The target is SixA, a phosphohistidine phosphatase from Acidithiobacillus.

Target sequence: MEILLIRHAEAEDARAPGGDRERALTERGRRDAALVAASLRVLLPTGPVGLWYSPLRRTRETAEYIQQALPLEVSEPHEAIAEGDLEALEHHWEGLGRQPAAAIVVGHQPHLARWIETLTGTLVGVPKASVTCLRRAGARQRGELLAHLRTEVLERLCRRG

Starting nanobody, numbered sequentially along its chain: EVQLVESGGGLVQPGGSLRLSCAASGGTFSIFAMGWFRQAPGKEREFVAAIFVDVGVAAYADSVKGRFTISADNSKNTAYLQMNSLKPEDTAVYYCAKARPGGRFDWGQGTLVTVSS

Backbone model:
Amino acid sequence: MEILLIRHAEAEDARAPGGDRERALTERGRRDAALVAASLRVLLPTGPVGLWYSPLRRTRETAEYIQQALPLEVSEPHEAIAEGDLEALEHHWEGLGRQPAAAIVVGHQPHLARWIETLTGTLVGVPKASVTCLRRAGARQRGELLAHLRTEVLERLCRRG
Amino acid sequence: EVQLVESGGGLVQPGGSLRLSCAASGGTFSIFAMGWFRQAPGKEREFVAAIFVDVGVAAYADSVKGRFTISADNSKNTAYLQMNSLKPEDTAVYYCAKARPGGRFDWGQGTLVTVSS
Repeated sequence: MEILLIRHAEAEDARAPGGDRERALTERGRRDAALVAASLRVLLPTGPVGLWYSPLRRTRETAEYIQQALPLEVSEPHEAIAEGDLEALEHHWEGLGRQPAAAIVVGHQPHLARWIETLTGTLVGVPKASVTCLRRAGARQRGELLAHLRTEVLERLCRRG
Repeated sequence: EVQLVESGGGLVQPGGSLRLSCAASGGTFSIFAMGWFRQAPGKEREFVAAIFVDVGVAAYADSVKGRFTISADNSKNTAYLQMNSLKPEDTAVYYCAKARPGGRFDWGQGTLVTVSS
């Protein structure tokens, strides 16, 4: 199974109405989320795709662009992503009757950098609206980092195809 | 309920150009992706191009890159597909599509494009 880890796009600051959980994407954040969503058409493997996202507004709104760009077998929030609980998310996937070819996850720092290190042994910075592609190995094996892409590269992919 | 109306199809010679339009009416347009799919006789419907109307970000199938351009007029809730350097293999019914929440789509009725000598 491939995993695509996405940090939510740019959001309003902490002074937004409704507090931190209700911080919406900025205008720039919406553009970057659309770039992420458009680029996924060339980044995903063949086969069924699932989308999981943190329930916070900024991650939900980022996921909404992805939902509009792709045929998804499943698309739902999962609290483990907000909590940084990789084991709970992995157990959720193991409990599926049929695992997808790829799982897209929209989440937060610092959790995503820790997850990339846990799954691949690689330390990377995780900018907003970045896409990290990895191949998950068996349960006791380290996975493979396939790509780590920032918005400027995603923009080139969308323009040049 | 969203209604999609395509126009601009027709018969054109190889190397020619056509411009398709898709006007969306009804429904909510807060996050808004519109696109084009096509279906040749005896073939499955395939993706052609899509645009996020609110931000102008577009994507293309490999078979049409460099020849087709998708654009949008957000004030008119309309997407356009400029088709240049048309080939006989571009012959198909072209369907406008609009994304709905939950990963579903609304579809237009289709417009026929025929590329033939």

Every structure and every effect on binding described here comes from computational prediction, and none has been measured.

Problem. The binder's I31 in CDR1 rests against the target's E64, Y65 and Q68, while V55 in CDR2 meets the target's R30 and R31. What does I31->D/V55->D do?

Solution. The predicted effect is strongly negative, and the starting sequence remains the working design. The mutant has no reliable pose to inspect. Aspartate beside two arginines looks attractive, but the pair of mutations removes two hydrophobic side chains and may bring a negative charge near the target's E64.

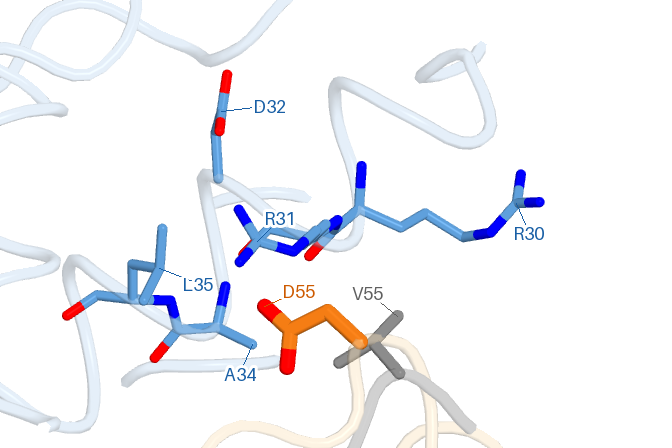
V55->D is laid onto the earlier pose near target R30 and R31, with the old side chain gray, the new one orange and target residues blue. Each close-up shows one of several predicted models, with close polar atoms joined by dashes; the text goes by what most predictions agree on, which may be fewer bonds.

Problem. In CDR2, V57 lies against the target's A34 and L35, and A58 grazes the target's C158. How does V57->T/A58->I fare?

Solution. The modelled interface deteriorates sharply, and the mutant cannot be placed with confidence. Threonine may put a hydroxyl on a nonpolar patch of helix, or isoleucine may be too bulky at 58.

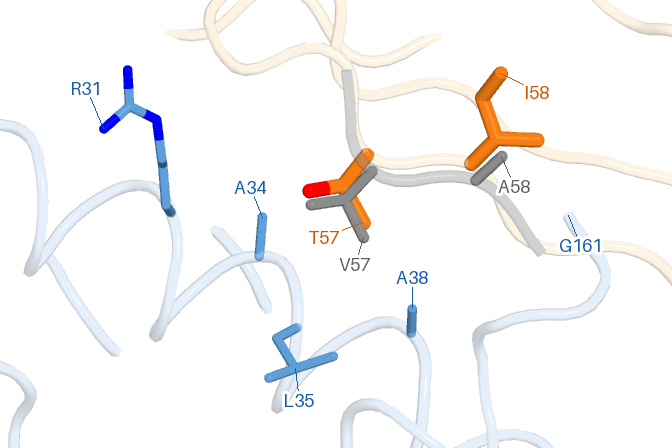
V57->T/A58->I is shown with target R31, A34, L35 and A38.

Problem. In CDR3, A99 sits against the target's Q68, and G103 only brushes the target's Q67. What follows from A99->S/G103->R?

Solution. This mutant is a better predicted binder and becomes the working design. S99 hydrogen bonds to Q68. R103 lies along the target's A69, L70 and P71 and pairs backbones with L70, although it comes near the like charge of the target's R41. The binder's G102 gains a backbone bond to Q67, while its A33 loses one to Q68. The new bonds along CDR3 probably outweigh the costs, though neither mutation can take sole credit.

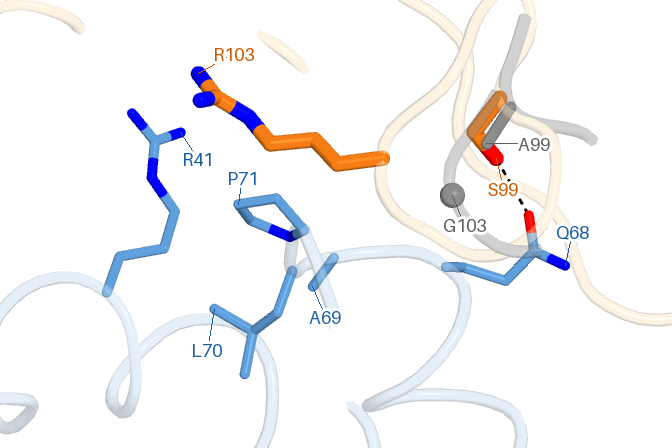
A99->S/G103->R is shown with target R41, Q68, A69, L70 and P71, the old binder laid onto the new pose.

Problem. The ring of F52 in CDR2 contacts the target's A34, A37 and Y65, whereas R100 in CDR3 skims the target's Q67 and Q68. What happens with F52->A/R100->F?

Solution. Predicted binding is far poorer, so the working design stands. No dependable pose emerges. F52 bridges two helical stretches of the target, and alanine would probably leave a gap between them, although F100 may contribute too.

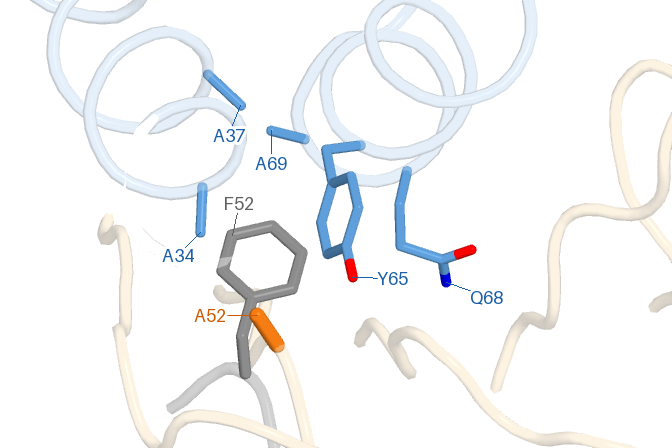
F52->A is shown among target A34, A37 and Y65.

Problem. The binder's S99 hydrogen bonds to the target's Q68, and G102 pairs backbones with the target's Q67. What should we expect of S99->G/G102->R?

Solution. The predicted effect is negative, and both mutations are dropped. G99 hardly reaches Q68, and R102 finds no lasting partner. Losing two CDR3 hydrogen bonds is the likely cost, even though the binder's A33 regains its bond to Q68.

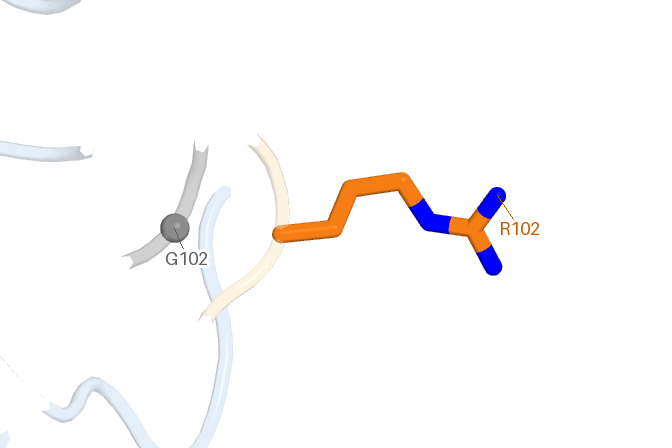
G102->R is shown with the old binder laid onto the new pose and no target residue near enough to draw.

Problem. The binder's I31 now touches the target's E64 and Y65 and makes a backbone hydrogen bond to Q68, which the binder's F32 only grazes. How does I31->L/F32->I compare?

Solution. It is a much poorer predicted binder and is set aside. Neither new residue holds a steady contact, and the binder's G102 loses its bond to the target's Q67. Both mutations keep hydrophobic character, which suggests that side-chain shape matters in CDR1.

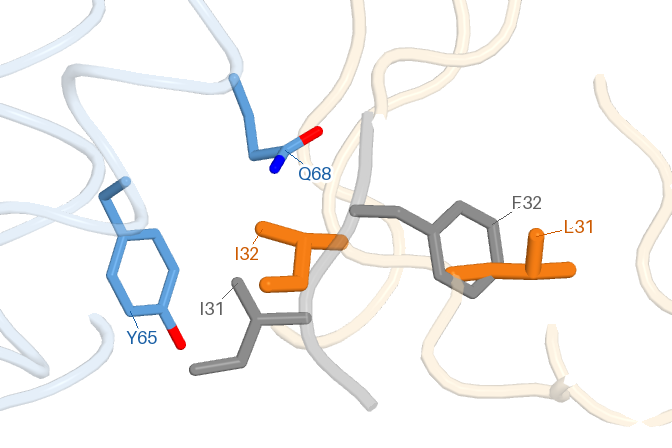
I31->L/F32->I appears beside target Y65 and Q68, with the old binder laid onto the new pose.

Problem. F29 in CDR1 brushes the target's Q68, while R103 lies along the target's A69 to P71, bonded to L70 and close to R41. What comes of F29->M/R103->K?

Solution. The modelled interface deteriorates greatly, leaving the working design unchanged. Neither M29 nor K103 keeps hold of the target, and the binder's I31 loses its bond to Q68. Lysine preserves the charge, so charge alone seems insufficient to seat residue 103, though M29 may also disturb CDR1.

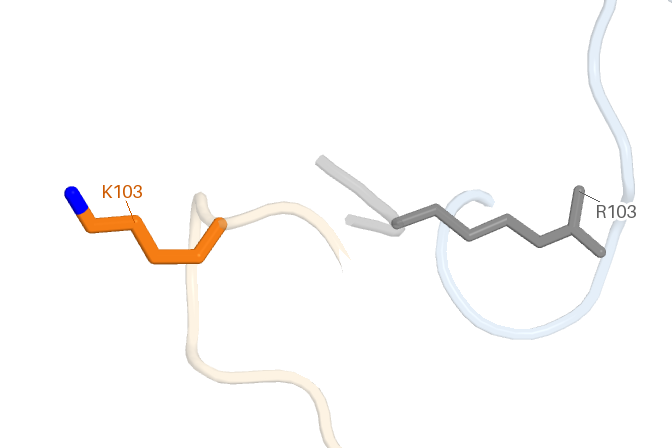
R103->K is shown with the old binder laid onto the new pose and no target residue within drawing range.

Problem. In CDR3, P101 lightly touches the target's Q67 and Q68, and G102 bonds to the backbone of Q67. What does P101->L/G102->L bring?

Solution. The result is a poorer predicted binder, which is not kept. L101 settles against Q67, but L102 loses the backbone bond and merely skims the target's S75. The added packing apparently fails to repay that loss.

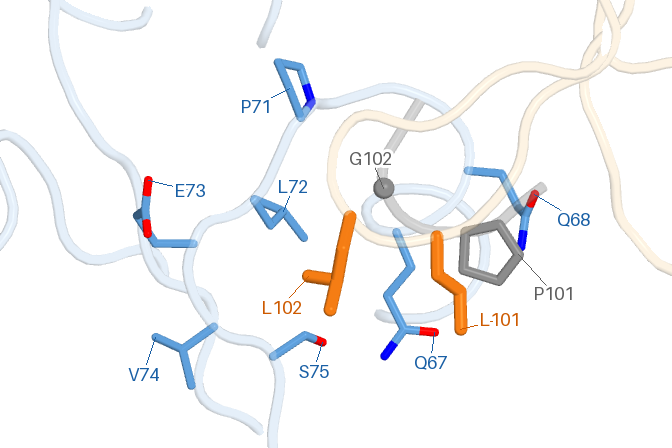
P101->L/G102->L is shown with target Q67, Q68 and P71 through S75.

Problem. The binder's I31 contacts the target's E64 and Y65 and bonds to Q68, while R100 has only glancing contact with the target's Q67 and Q68. Where does I31->F/R100->K lead?

Solution. The predicted effect is large and negative, so neither mutation stays. F31 still meets E64 and Y65, but its backbone bond to Q68 is gone, as is the bond from the binder's G102 to Q67. The larger ring may shift how the loops sit, though K100, now out of steady contact, could share the blame.

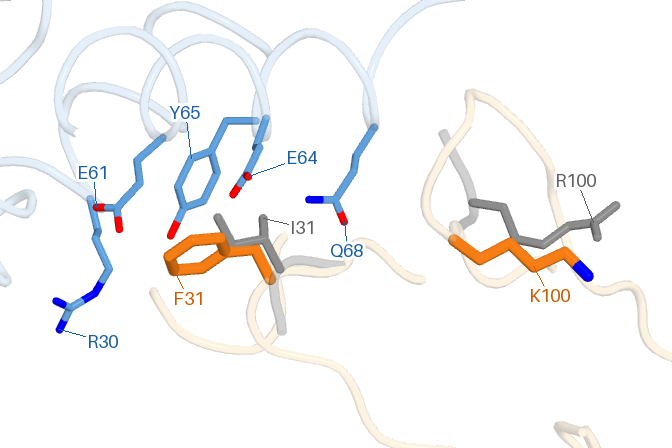
I31->F/R100->K is shown with target E64, Y65 and Q68.

Problem. D54 in CDR2 both touches and hydrogen bonds to the target's Y65, and S99 bonds to the target's Q68. What is the effect of D54->A/S99->K?

Solution. Modelled binding falls steeply, and the working design holds. The mutant has no trustworthy placement. Alanine cannot make a side-chain hydrogen bond, and lysine is probably too long for the space that serine occupies.

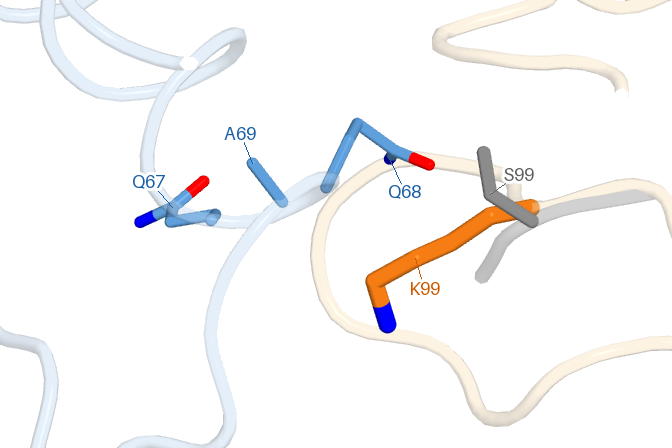
S99->K is laid onto the earlier pose beside target Q67, Q68 and A69.

Problem. The binder's G102 pairs backbones with the target's Q67. R103 does so with the target's L70, lying along A69 to P71 near R41. What if they trade places, as G102->R/R103->G?

Solution. The modelled interface improves, and this mutant becomes the working design, with S99 retained. R102 keeps the Q67 bond, hydrogen bonds to the backbone of the target's L72 and E73, and rests on V74. G103 pairs backbones with both Q67 and L70, and the like-charge approach to R41 disappears. Arginine at 102 finds no partner in the earlier mutant carrying G99 and R103, so its value seems to depend on a flexible glycine next door, on S99, or on both.

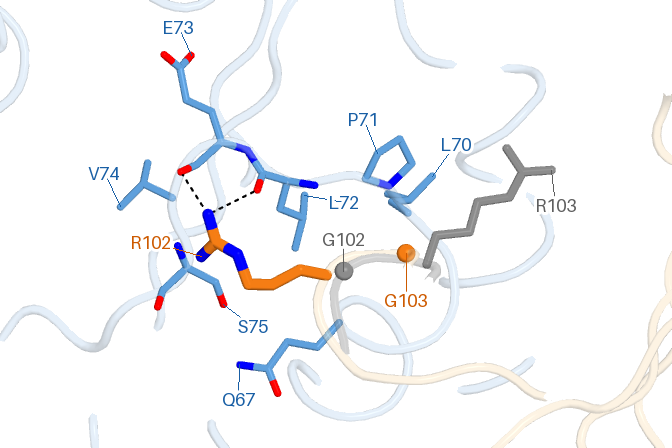
G102->R/R103->G is shown with target Q67, L70, L72, E73 and V74.

Problem. The binder's F52 lies against the target's A34, A37 and Y65, and P101 grazes the target's Q67 and Q68. How does F52->Y/P101->D turn out?

Solution. Its predicted effect is negative, and it is discarded. Y52 keeps the packing and adds a hydrogen bond to the backbone of Y65, but the binder's R102 loses its bonds to the target's L72 and E73. Proline's rigidity may help to aim that arginine, although the tyrosine cannot be cleared.

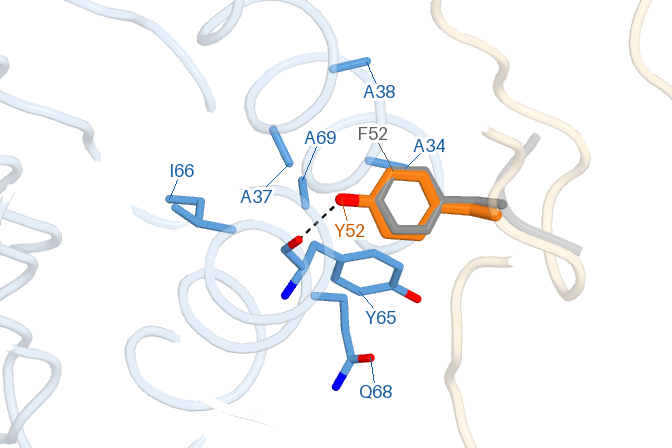
F52->Y is shown with target A34, A37, Y65 and A69.

Problem. The binder's R102 bonds to the target's Q67, L72 and E73 and touches V74, while G103 bonds to the target's Q67 and L70. What does R102->F/G103->K do?

Solution. This is a far poorer predicted binder, and the working design stays. F102 just reaches the target's S75, K103 leans on L72 and E73, and all the hydrogen bonds from both positions vanish. A phenyl ring lacks arginine's donors, and lysine may resist the backbone shape that glycine adopts.

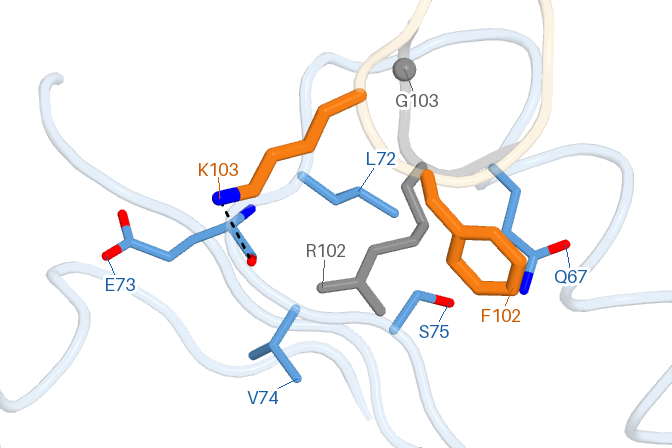
R102->F/G103->K appears with target Q67 and L72 through S75, the old binder laid onto the new pose.

Problem. The binder's I31 now rests on the target's Y65 alone, and F105 in CDR3 has no consistent target contact. What about I31->G/F105->W?

Solution. The modelled interface deteriorates, so the mutations are not carried forward. G31 only brushes the target's Y65 and Q68, and W105 remains out of contact. Lost packing on Y65 is the simplest explanation, but an indirect effect of tryptophan is possible.

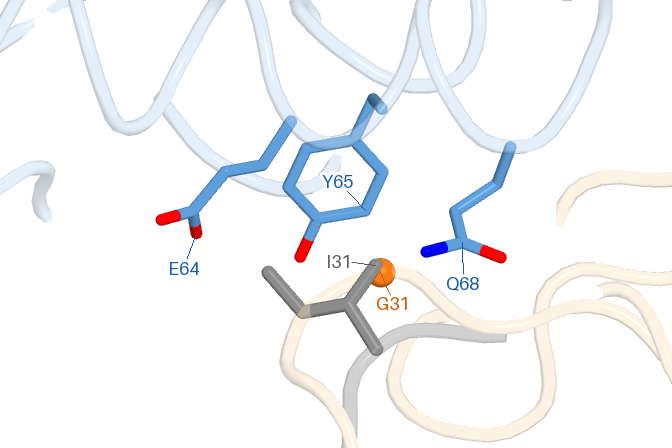
I31->G is shown with target E64, Y65 and Q68.

Problem. The binder's R102 engages the target's Q67 and L72 to V74, and G103 holds the backbone of the target's Q67 and L70. How does R102->N/G103->R fare?

Solution. Predicted binding weakens, and the working design is retained. N102 preserves the Q67 bond but not the contacts with L72 to V74. R103 bonds to L70 and touches the target's P71, without bonding to Q67. Asparagine is probably too short, and arginine one place along does not appear to compensate.

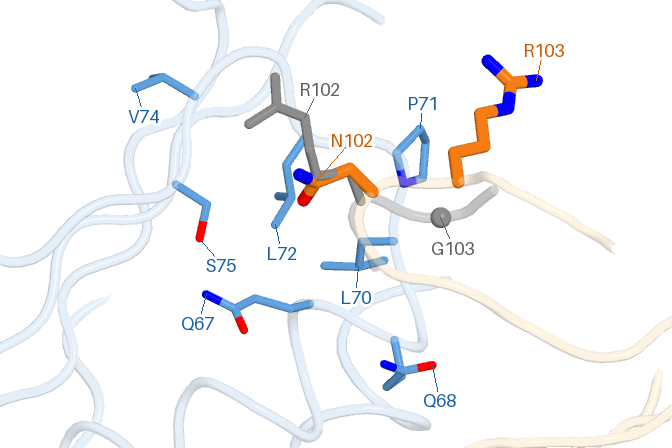
R102->N/G103->R is shown with target Q67, L70, P71, L72 and V74.

Problem. With the binder's I31 on the target's Y65, and R102 bonded to the target's Q67, L72 and E73, what follows from I31->L/R102->G?

Solution. The predicted effect is heavily negative, and neither mutation is adopted. L31 spreads over the target's E64, Y65 and Q68, while G102 scarcely meets Q67. Broader CDR1 contact seems unable to replace the arginine's hydrogen bonds, and leucine may carry a cost of its own.

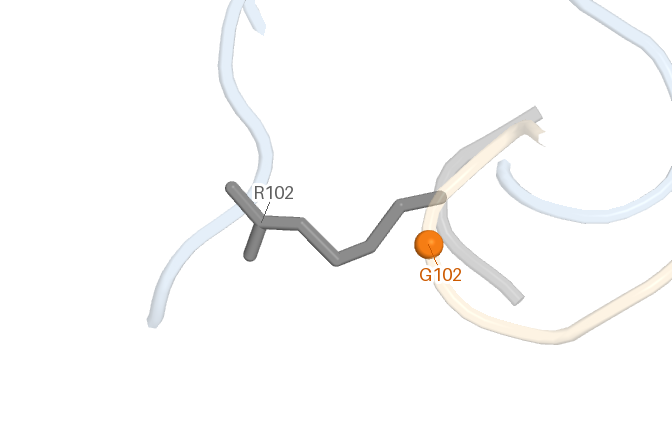
R102->G is shown with the old binder laid onto the new pose and no target residue close enough to draw.

Problem. The binder's V57 nestles against the target's R31, A34 and L35, and P101 skims the target's Q67 and Q68. What happens with V57->E/P101->N?

Solution. The mutant is a much poorer predicted binder and is rejected. Its pose is too uncertain to give contacts. Glutamate could in principle pair with R31, but burying a charge against A34 and L35 is probably costly, and losing proline may loosen CDR3.

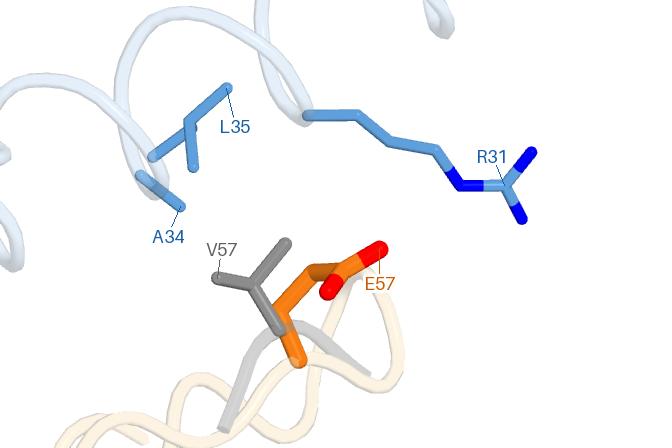
V57->E is shown with target R31, A34 and L35.

The best design overall carries A99->S/G102->R, with position 103 back at its original glycine: EVQLVESGGGLVQPGGSLRLSCAASGGTFSIFAMGWFRQAPGKEREFVAAIFVDVGVAAYADSVKGRFTISADNSKNTAYLQMNSLKPEDTAVYYCAKSRPRGRFDWGQGTLVTVSS

It is a far better predicted binder than the starting nanobody, and its interface is modelled with moderate confidence.

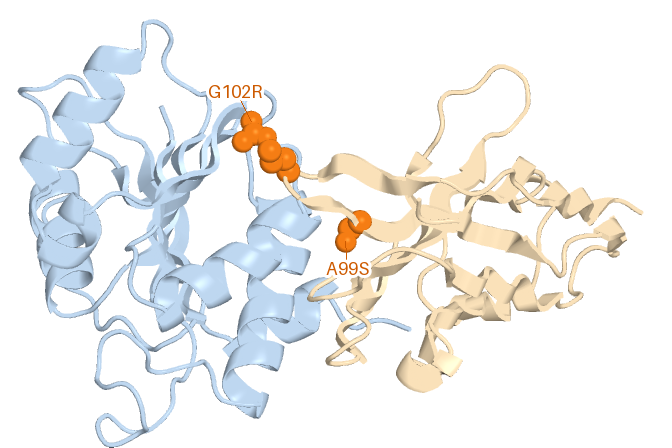
The whole final complex shows the target in pale blue and the binder in pale orange, with side chains that differ from the start as orange spheres.

What, then, does this target want? The predictions favor a CDR3 that hydrogen bonds to the target's backbone where a helix gives way to a loop and strand. Arginine at 102 reaches the target's L72 and E73, glycine at 103 pairs with Q67 and L70, and a small serine at 99 bonds to Q68, with the binder's P101 perhaps holding the loop in shape. Against the target's helices, they favor fitted hydrophobic side chains: I31 on Y65, F52 across A34, A37 and Y65, V55 on R30 and R31, and V57 on R31, A34 and L35. The binder's D54 adds a hydrogen bond to Y65.

Because the mutations come in pairs, warnings about single positions remain inferences. Still, the predictions argue against polar or acidic replacements at binder positions 31, 55 and 57, reshaping I31, shrinking F52, a long side chain at 99, and giving up CDR3's backbone hydrogen bonds for extra packing.